# Reading a minibinder's interface with TusB

The starting design was a 63-residue minibinder that lay against Protein TusB, from Enterobacterales, using its second and third helices.

Target sequence: MLHTLRHSPFQCDFSALLRMLGPDDDLLMLEDGVIAALSATESLRALQASGAALFALGDDLVARGLSRYIPVEIRLVDYNGFVALAVKNPQQMVW

Starting binder sequence: SSPAEERVKRRIREKAEELRGMSDREVVEWLERALEEEGLPPEFMPDLVMAAFKVRFAKGARQ

This is the structural model for those sequences.
Amino acid sequence: MLHTLRHSPFQCDFSALLRMLGPDDDLLMLEDGVIAALSATESLRALQASGAALFALGDDLVARGLSRYIPVEIRLVDYNGFVALAVKNPQQMVW
Amino acid sequence: SSPAEERVKRRIREKAEELRGMSDREVVEWLERALEEEGLPPEFMPDLVMAAFKVRFAKGARQ
């Protein structure tokens, strides 16, 4: 399943997201959700522990000046990469 | 944590009302300036961003 996170962990039910994420899922962080990908944070550790593949929209990081604070393990995608994730996954959930 | 990190976190709490009206980029730029002013290295930025966003989006303390 594709999960799209558009809100920061402080603006959504992040605990519910963590309970639903598993190794067969893709998580795309975009808009304010890119904050969840910041290096050495508890939110990132929790996401990594889910086993899901973790992606972030590069343009949203650039717009916020956050690109240098994202760990190399997070897969950066452009809009075409987002479309590819959406096509790959038969079901989607928005956060 | 270091005294410098605690000084930046205090500045974040004191700025809470203004943070709610700032864009994400403005918040990040303000934090980078505060970090530089306090002499903190850039690896502190993720925790400071999280602290600022926590304060910015905290529901009111009054009920």

On binder helix 2, D24 formed a salt bridge with target R64, though it also sat near the like-charged target D32. Binder R25 hydrogen-bonded to the backbone of target V62 and A63, V28 rested on target L66, and E32 hydrogen-bonded to target Y69. On helix 3, binder M45, P46, V49, M50, F53, K54 and F57 covered a largely hydrophobic surface that included target F10, I35, L38 and Y69.

All structures and binding outcomes here were computed, not observed in experiments. Each design applied swaps to the running best, initially the starting binder, and was compared with it.

## 1. R25Y and K54D

With R25Y and K54D on the binder, predicted affinity fell far below the running best. Y25 lay against target R64 and G65 but lacked arginine's backbone hydrogen bonds. D54 still touched target F10. Both swaps removed a positive charge, and their effects could not be separated.

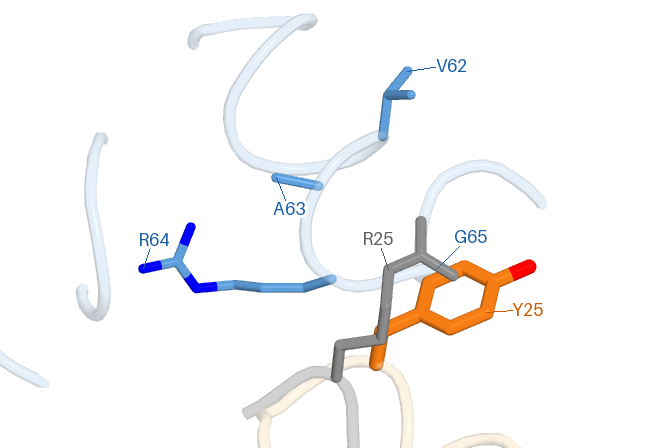
Binder R25Y beside target V62, A63, R64 and G65, with the old side chain gray, the new one orange and target residues blue. The close-ups each come from a single predicted structure, whose polar contacts are dashed; a bond that most other predictions lack is treated as absent in the text.

## 2. R25K and K54E

Given R25K and K54E, the binder was expected to bind about as well as before. K25 stayed against target R64, E54 stayed against target F10, and binder M50 slipped off target L38. Lysine also lost the backbone hydrogen bonds, suggesting that its positive charge or long, flexible shape was enough.

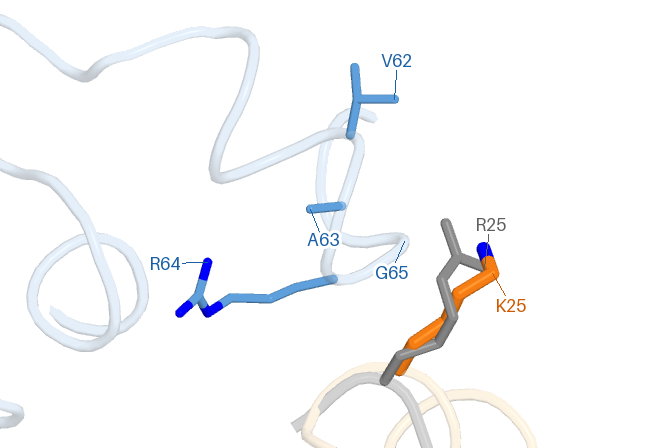
Binder R25K beside target V62, A63, R64 and G65.

## 3. K54F and F57S

K54F with F57S was roughly binding-neutral in the model. F54 kept the contact with target F10, and the much smaller S57 still reached target Q11. Either both swaps mattered little, or gaining one aromatic ring offset losing another.

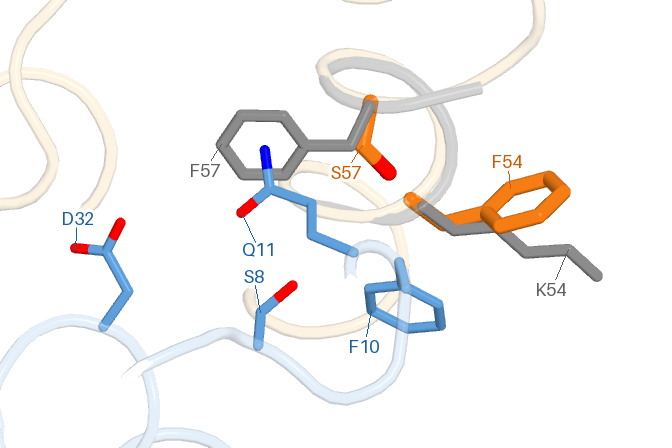
Binder K54F and F57S near target F10 and Q11.

## 4. D24A and P46I

As for D24A and P46I, the binder ended up with weaker predicted binding. A24 escaped the repulsion from target D32 but gave up the salt bridge to target R64. I46 kept proline's contact with target Y69 while losing L38 and S39, and binder V49 also left L38. New contacts from binder F53 to target L66, and from F57 to target D32 and I35, apparently did not compensate.

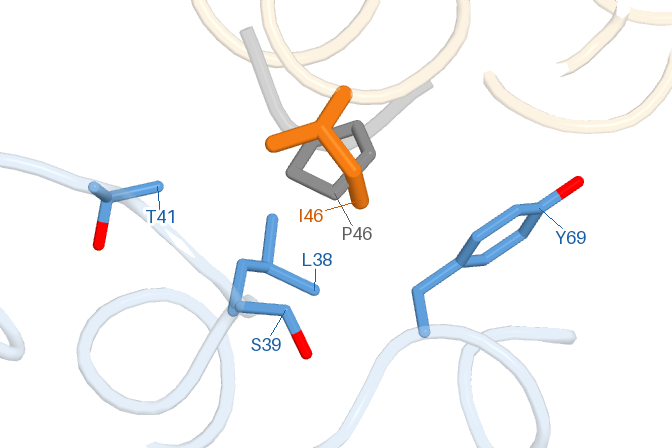
Binder P46I beside target L38, S39, T41 and Y69.

## 5. K54V and F57S

Following K54V and F57S, the modelled complex was about equally stable. V54 touched target F10, S57 only grazed F10 and Q11, and binder M50 lost target L38. Even without a replacement ring at 54, the binder seemed able to spare F57.

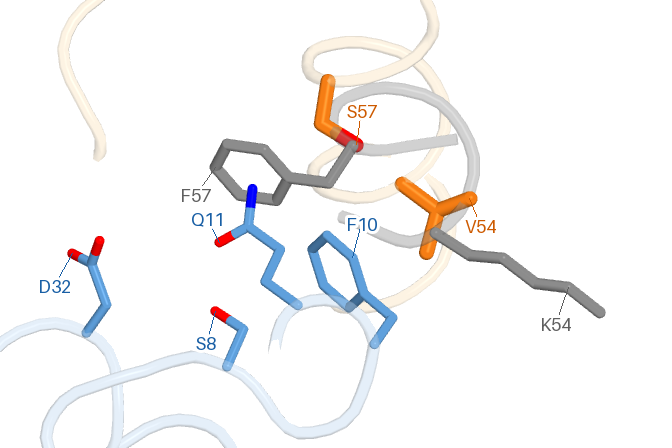
Binder K54V and F57S near target F10 and Q11.

## 6. M50A and K54R

The variant carrying M50A and K54R had lower predicted affinity than the running best. Methionine had reached across target F10, I35, L38 and T41, whereas alanine only brushed F10. R54 preserved both the charge and the F10 contact of lysine, so lost hydrophobic packing at 50 was the likelier cause.

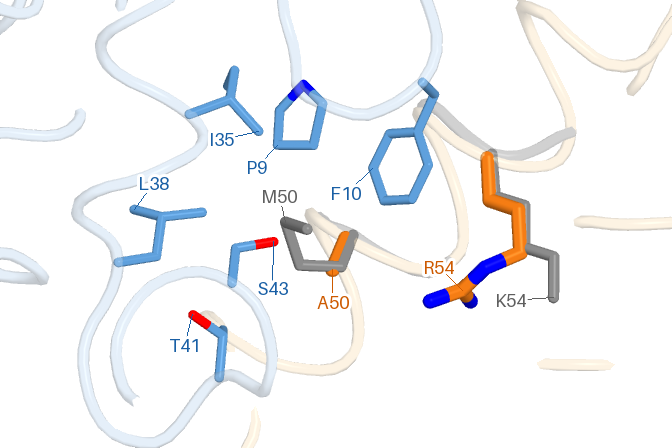
Binder M50A and K54R near target F10, I35, L38 and T41.

## 7. E32R and K54E

With E32R and K54E, the binder was expected to bind far worse. Binder R32 lost the hydrogen bond to target Y69 and brought a positive charge close to target R68, while binder R25 came away from target R64. E54 still met target F10 and had been tolerated in design 2, which pointed to the charge reversal at 32.

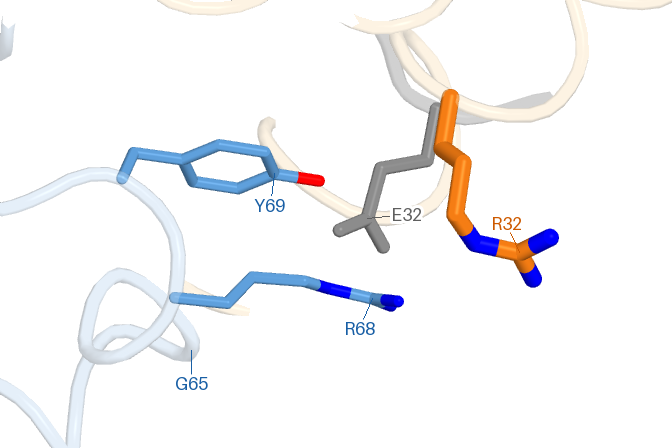
Binder E32R beside target G65, R68 and Y69.

## 8. F53Y and K54E

F53Y with K54E made little difference to predicted binding. Y53 covered target F10 and I35 as phenylalanine had, suggesting room for the added hydroxyl, and E54 remained on F10. Binder R25 lost its packing with target R64, and M50 with target L38, at no evident net cost.

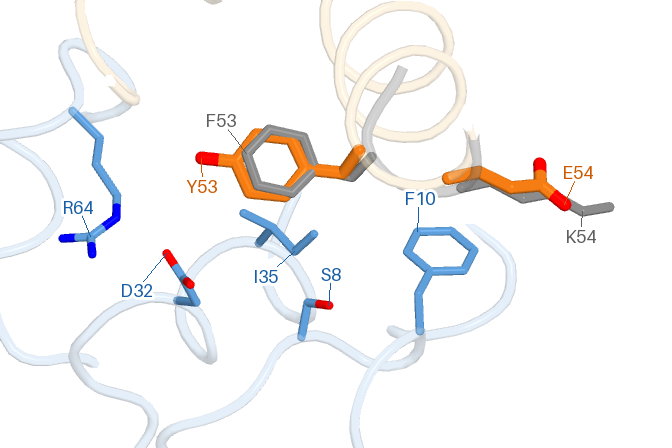
Binder F53Y and K54E near target F10 and I35.

## 9. P42S and M50K

P42S and M50K left the binder with much weaker computed binding. Position 42 hardly reached the target with either side chain. K50 still touched target F10, I35 and T41 and gained hydrogen bonds to T41 and S43, but lost L38. Those bonds may not have repaid the cost of placing a charge in a hydrophobic patch, though removing the proline could also have mattered.

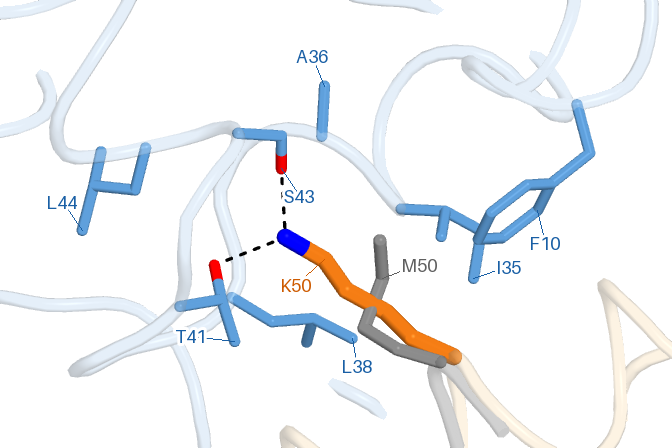
Binder M50K among target F10, I35, L38, T41 and S43.

## 10. R25E and F57R

After R25E and F57R, the complex was predicted to be far less stable. E25 lost the backbone hydrogen bonds and only skimmed target A63, R64 and G65. Backbone carbonyls near the end of a helix generally suit a positive neighbor better than an acid. R57 kept target Q11 and gained a salt bridge with target D32, but binder F53 lost target F10.

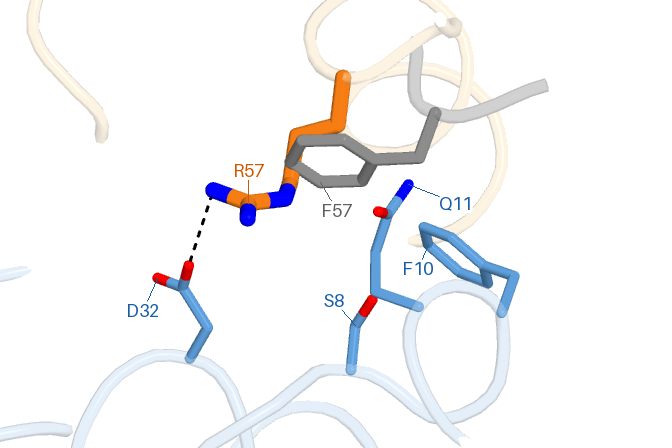
Binder F57R near target F10, Q11 and D32.

## 11. R25F and V28A

For the R25F and V28A variant, predicted affinity dropped sharply. F25 lay along target A63, R64 and G65 but had no side-chain donor for their backbone. A28 was too short to keep valine's firm contact with target L66. Either loss could have contributed.

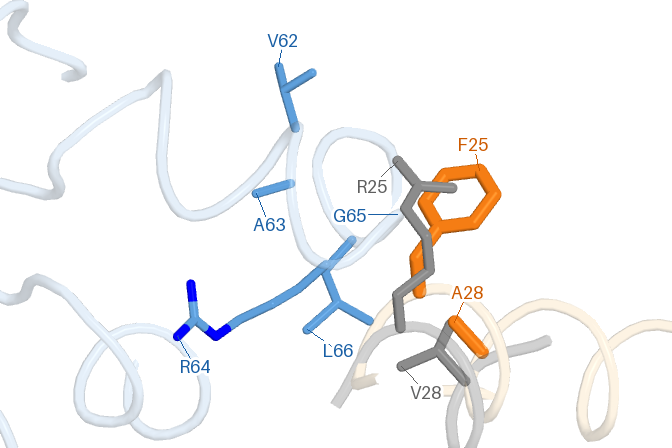
Binder R25F and V28A beside target V62, A63, R64, G65 and L66.

## 12. E32R and V49Q

Given E32R and V49Q, the binder was likely to bind much worse, according to the model. It also adopted a different pose. Binder R32 had no consistent target partner, and Q49 traded valine's contact with target L38 for F10 and a hydrogen bond to S8. Because the whole binder had moved, these contacts said little about glutamine in the original site.

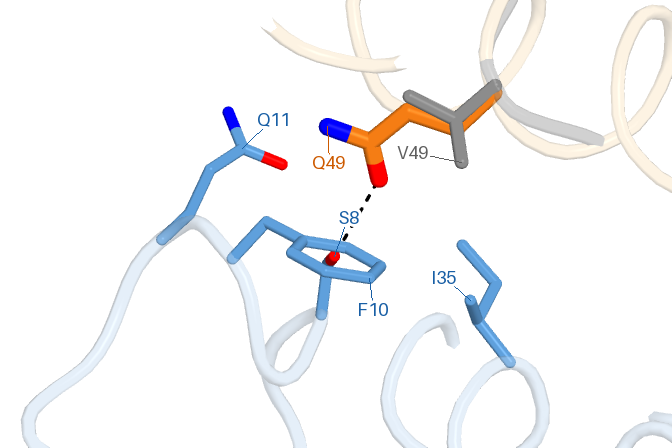
Binder V49Q near target S8, F10, Q11 and I35, with the old binder laid onto the new pose.

## 13. R25K and E32R

R25K with E32R was a large predicted loss for binding. K25 lay against target A63, R64 and G65. Binder R32 again faced target R68 instead of bonding to Y69, and binder F53 lost target F10. Since design 2 had tolerated K25, suspicion again fell on arginine at 32.

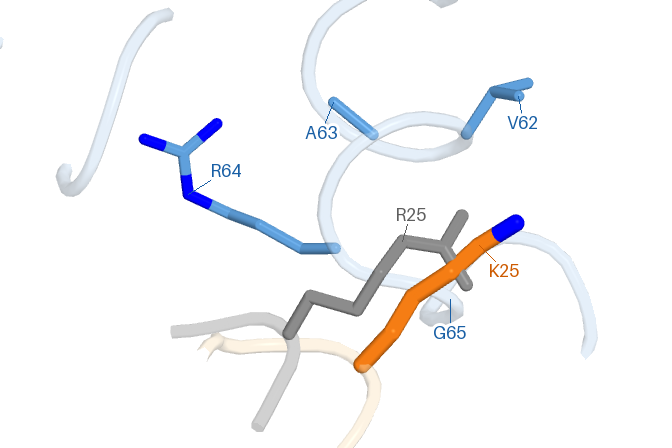
Binder R25K beside target V62, A63, R64 and G65.

## 14. D47M and K54W

As for D47M and K54W, the binder ended up binding better in the prediction, and this design became the running best. D47 had only brushed target A40 and T41, and M47 made no lasting contact. W54 lay against target F10, which binder F57 now reached too. Tryptophan's broad ring may have helped enclose F10, although an indirect effect of M47 could not be excluded.

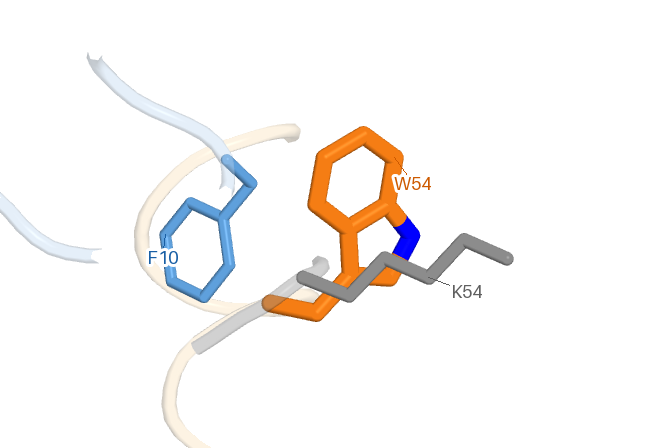
Binder K54W beside target F10.

## 15. F53I and F57K

Following F53I and F57K, the modelled complex was far less stable than the new running best. I53 kept target I35 and K57 kept target Q11, but both lost F10. Removing these rings together probably stripped away much of the packing around that target side chain.

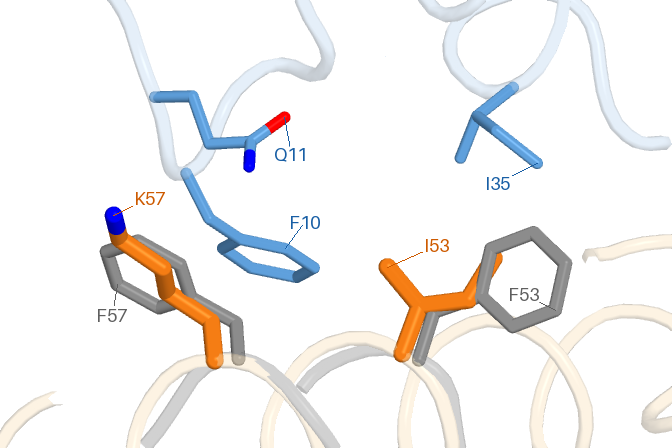
Binder F53I and F57K near target F10, Q11 and I35.

## 16. R25K and P46G

With R25K and P46G, predicted affinity rose, and both swaps were carried forward alongside M47 and W54. K25 touched target R64 without arginine's backbone hydrogen bonds. G46 only grazed target L38, S39 and T41, while binder E32 gained packing against target Y69. Removing the proline ring may have let the binder settle differently, but neither swap was tested alone and the contacts did not clearly explain the gain.

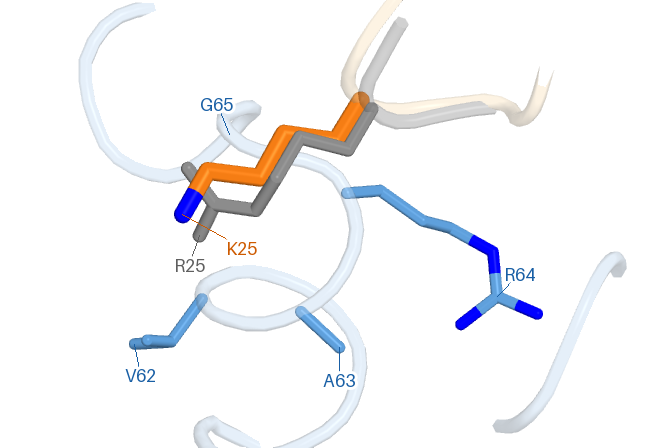
Binder R25K beside target V62, A63, R64 and G65.

## 17. D24Y and K25L

Given D24Y and K25L, the binder was expected to bind far worse than the running best. Y24 hydrogen-bonded to target D32 and still touched R64, but the salt bridge was gone. L25 made only glancing contact with target A63, R64 and G65. Binder M50 gained target T41, while F57 lost F10. Removing both charges from this polar patch plausibly outweighed the new contacts.

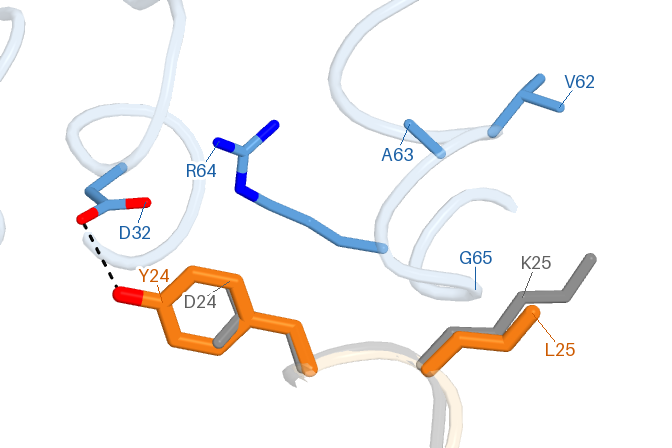
Binder D24Y and K25L near target D32, A63, R64 and G65.

## What TusB wants from a binder

The best design overall was design 16, which carried R25K, P46G, D47M and K54W. It had a confidently modelled interface and better predicted binding than the start.

Final binder sequence: SSPAEERVKRRIREKAEELRGMSDKEVVEWLERALEEEGLPPEFMGMLVMAAFWVRFAKGARQ

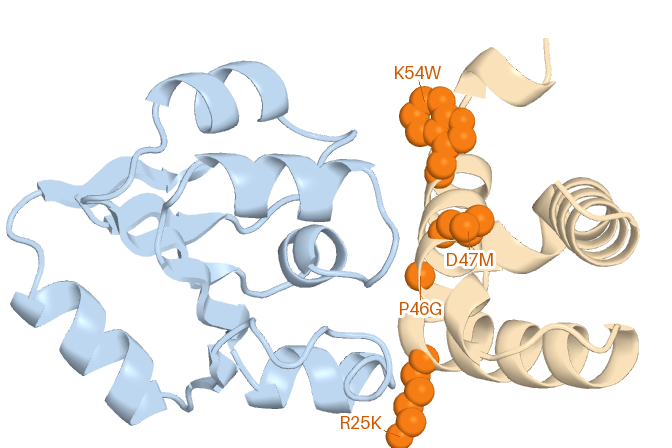
The whole final complex, with the target pale blue, the binder pale orange and side chains that differ from the start as orange spheres.

The predictions favored hydrophobic cover for target F10 and I35, with methionine at binder position 50 and an aromatic ring at 53. Position 54 accepted varied side chains, and tryptophan there, together with M47, accompanied a gain. F57 joined this cluster, though serine had been tolerated earlier. Binder V28, M45 and V49 supplied further nonpolar contact across target L38, L66 and Y69, and glycine suited position 46 alongside K25.

On helix 2, the predictions favored aspartate at 24 to pair with target R64, lysine or arginine at 25, and glutamate at 32 to bond with target Y69. Because swaps came in pairs, the warnings were inferences: avoid arginine at 32 near target R68, losing the charge at 24 or 25, shrinking or charging position 50, and removing the rings at 53 and 57 together.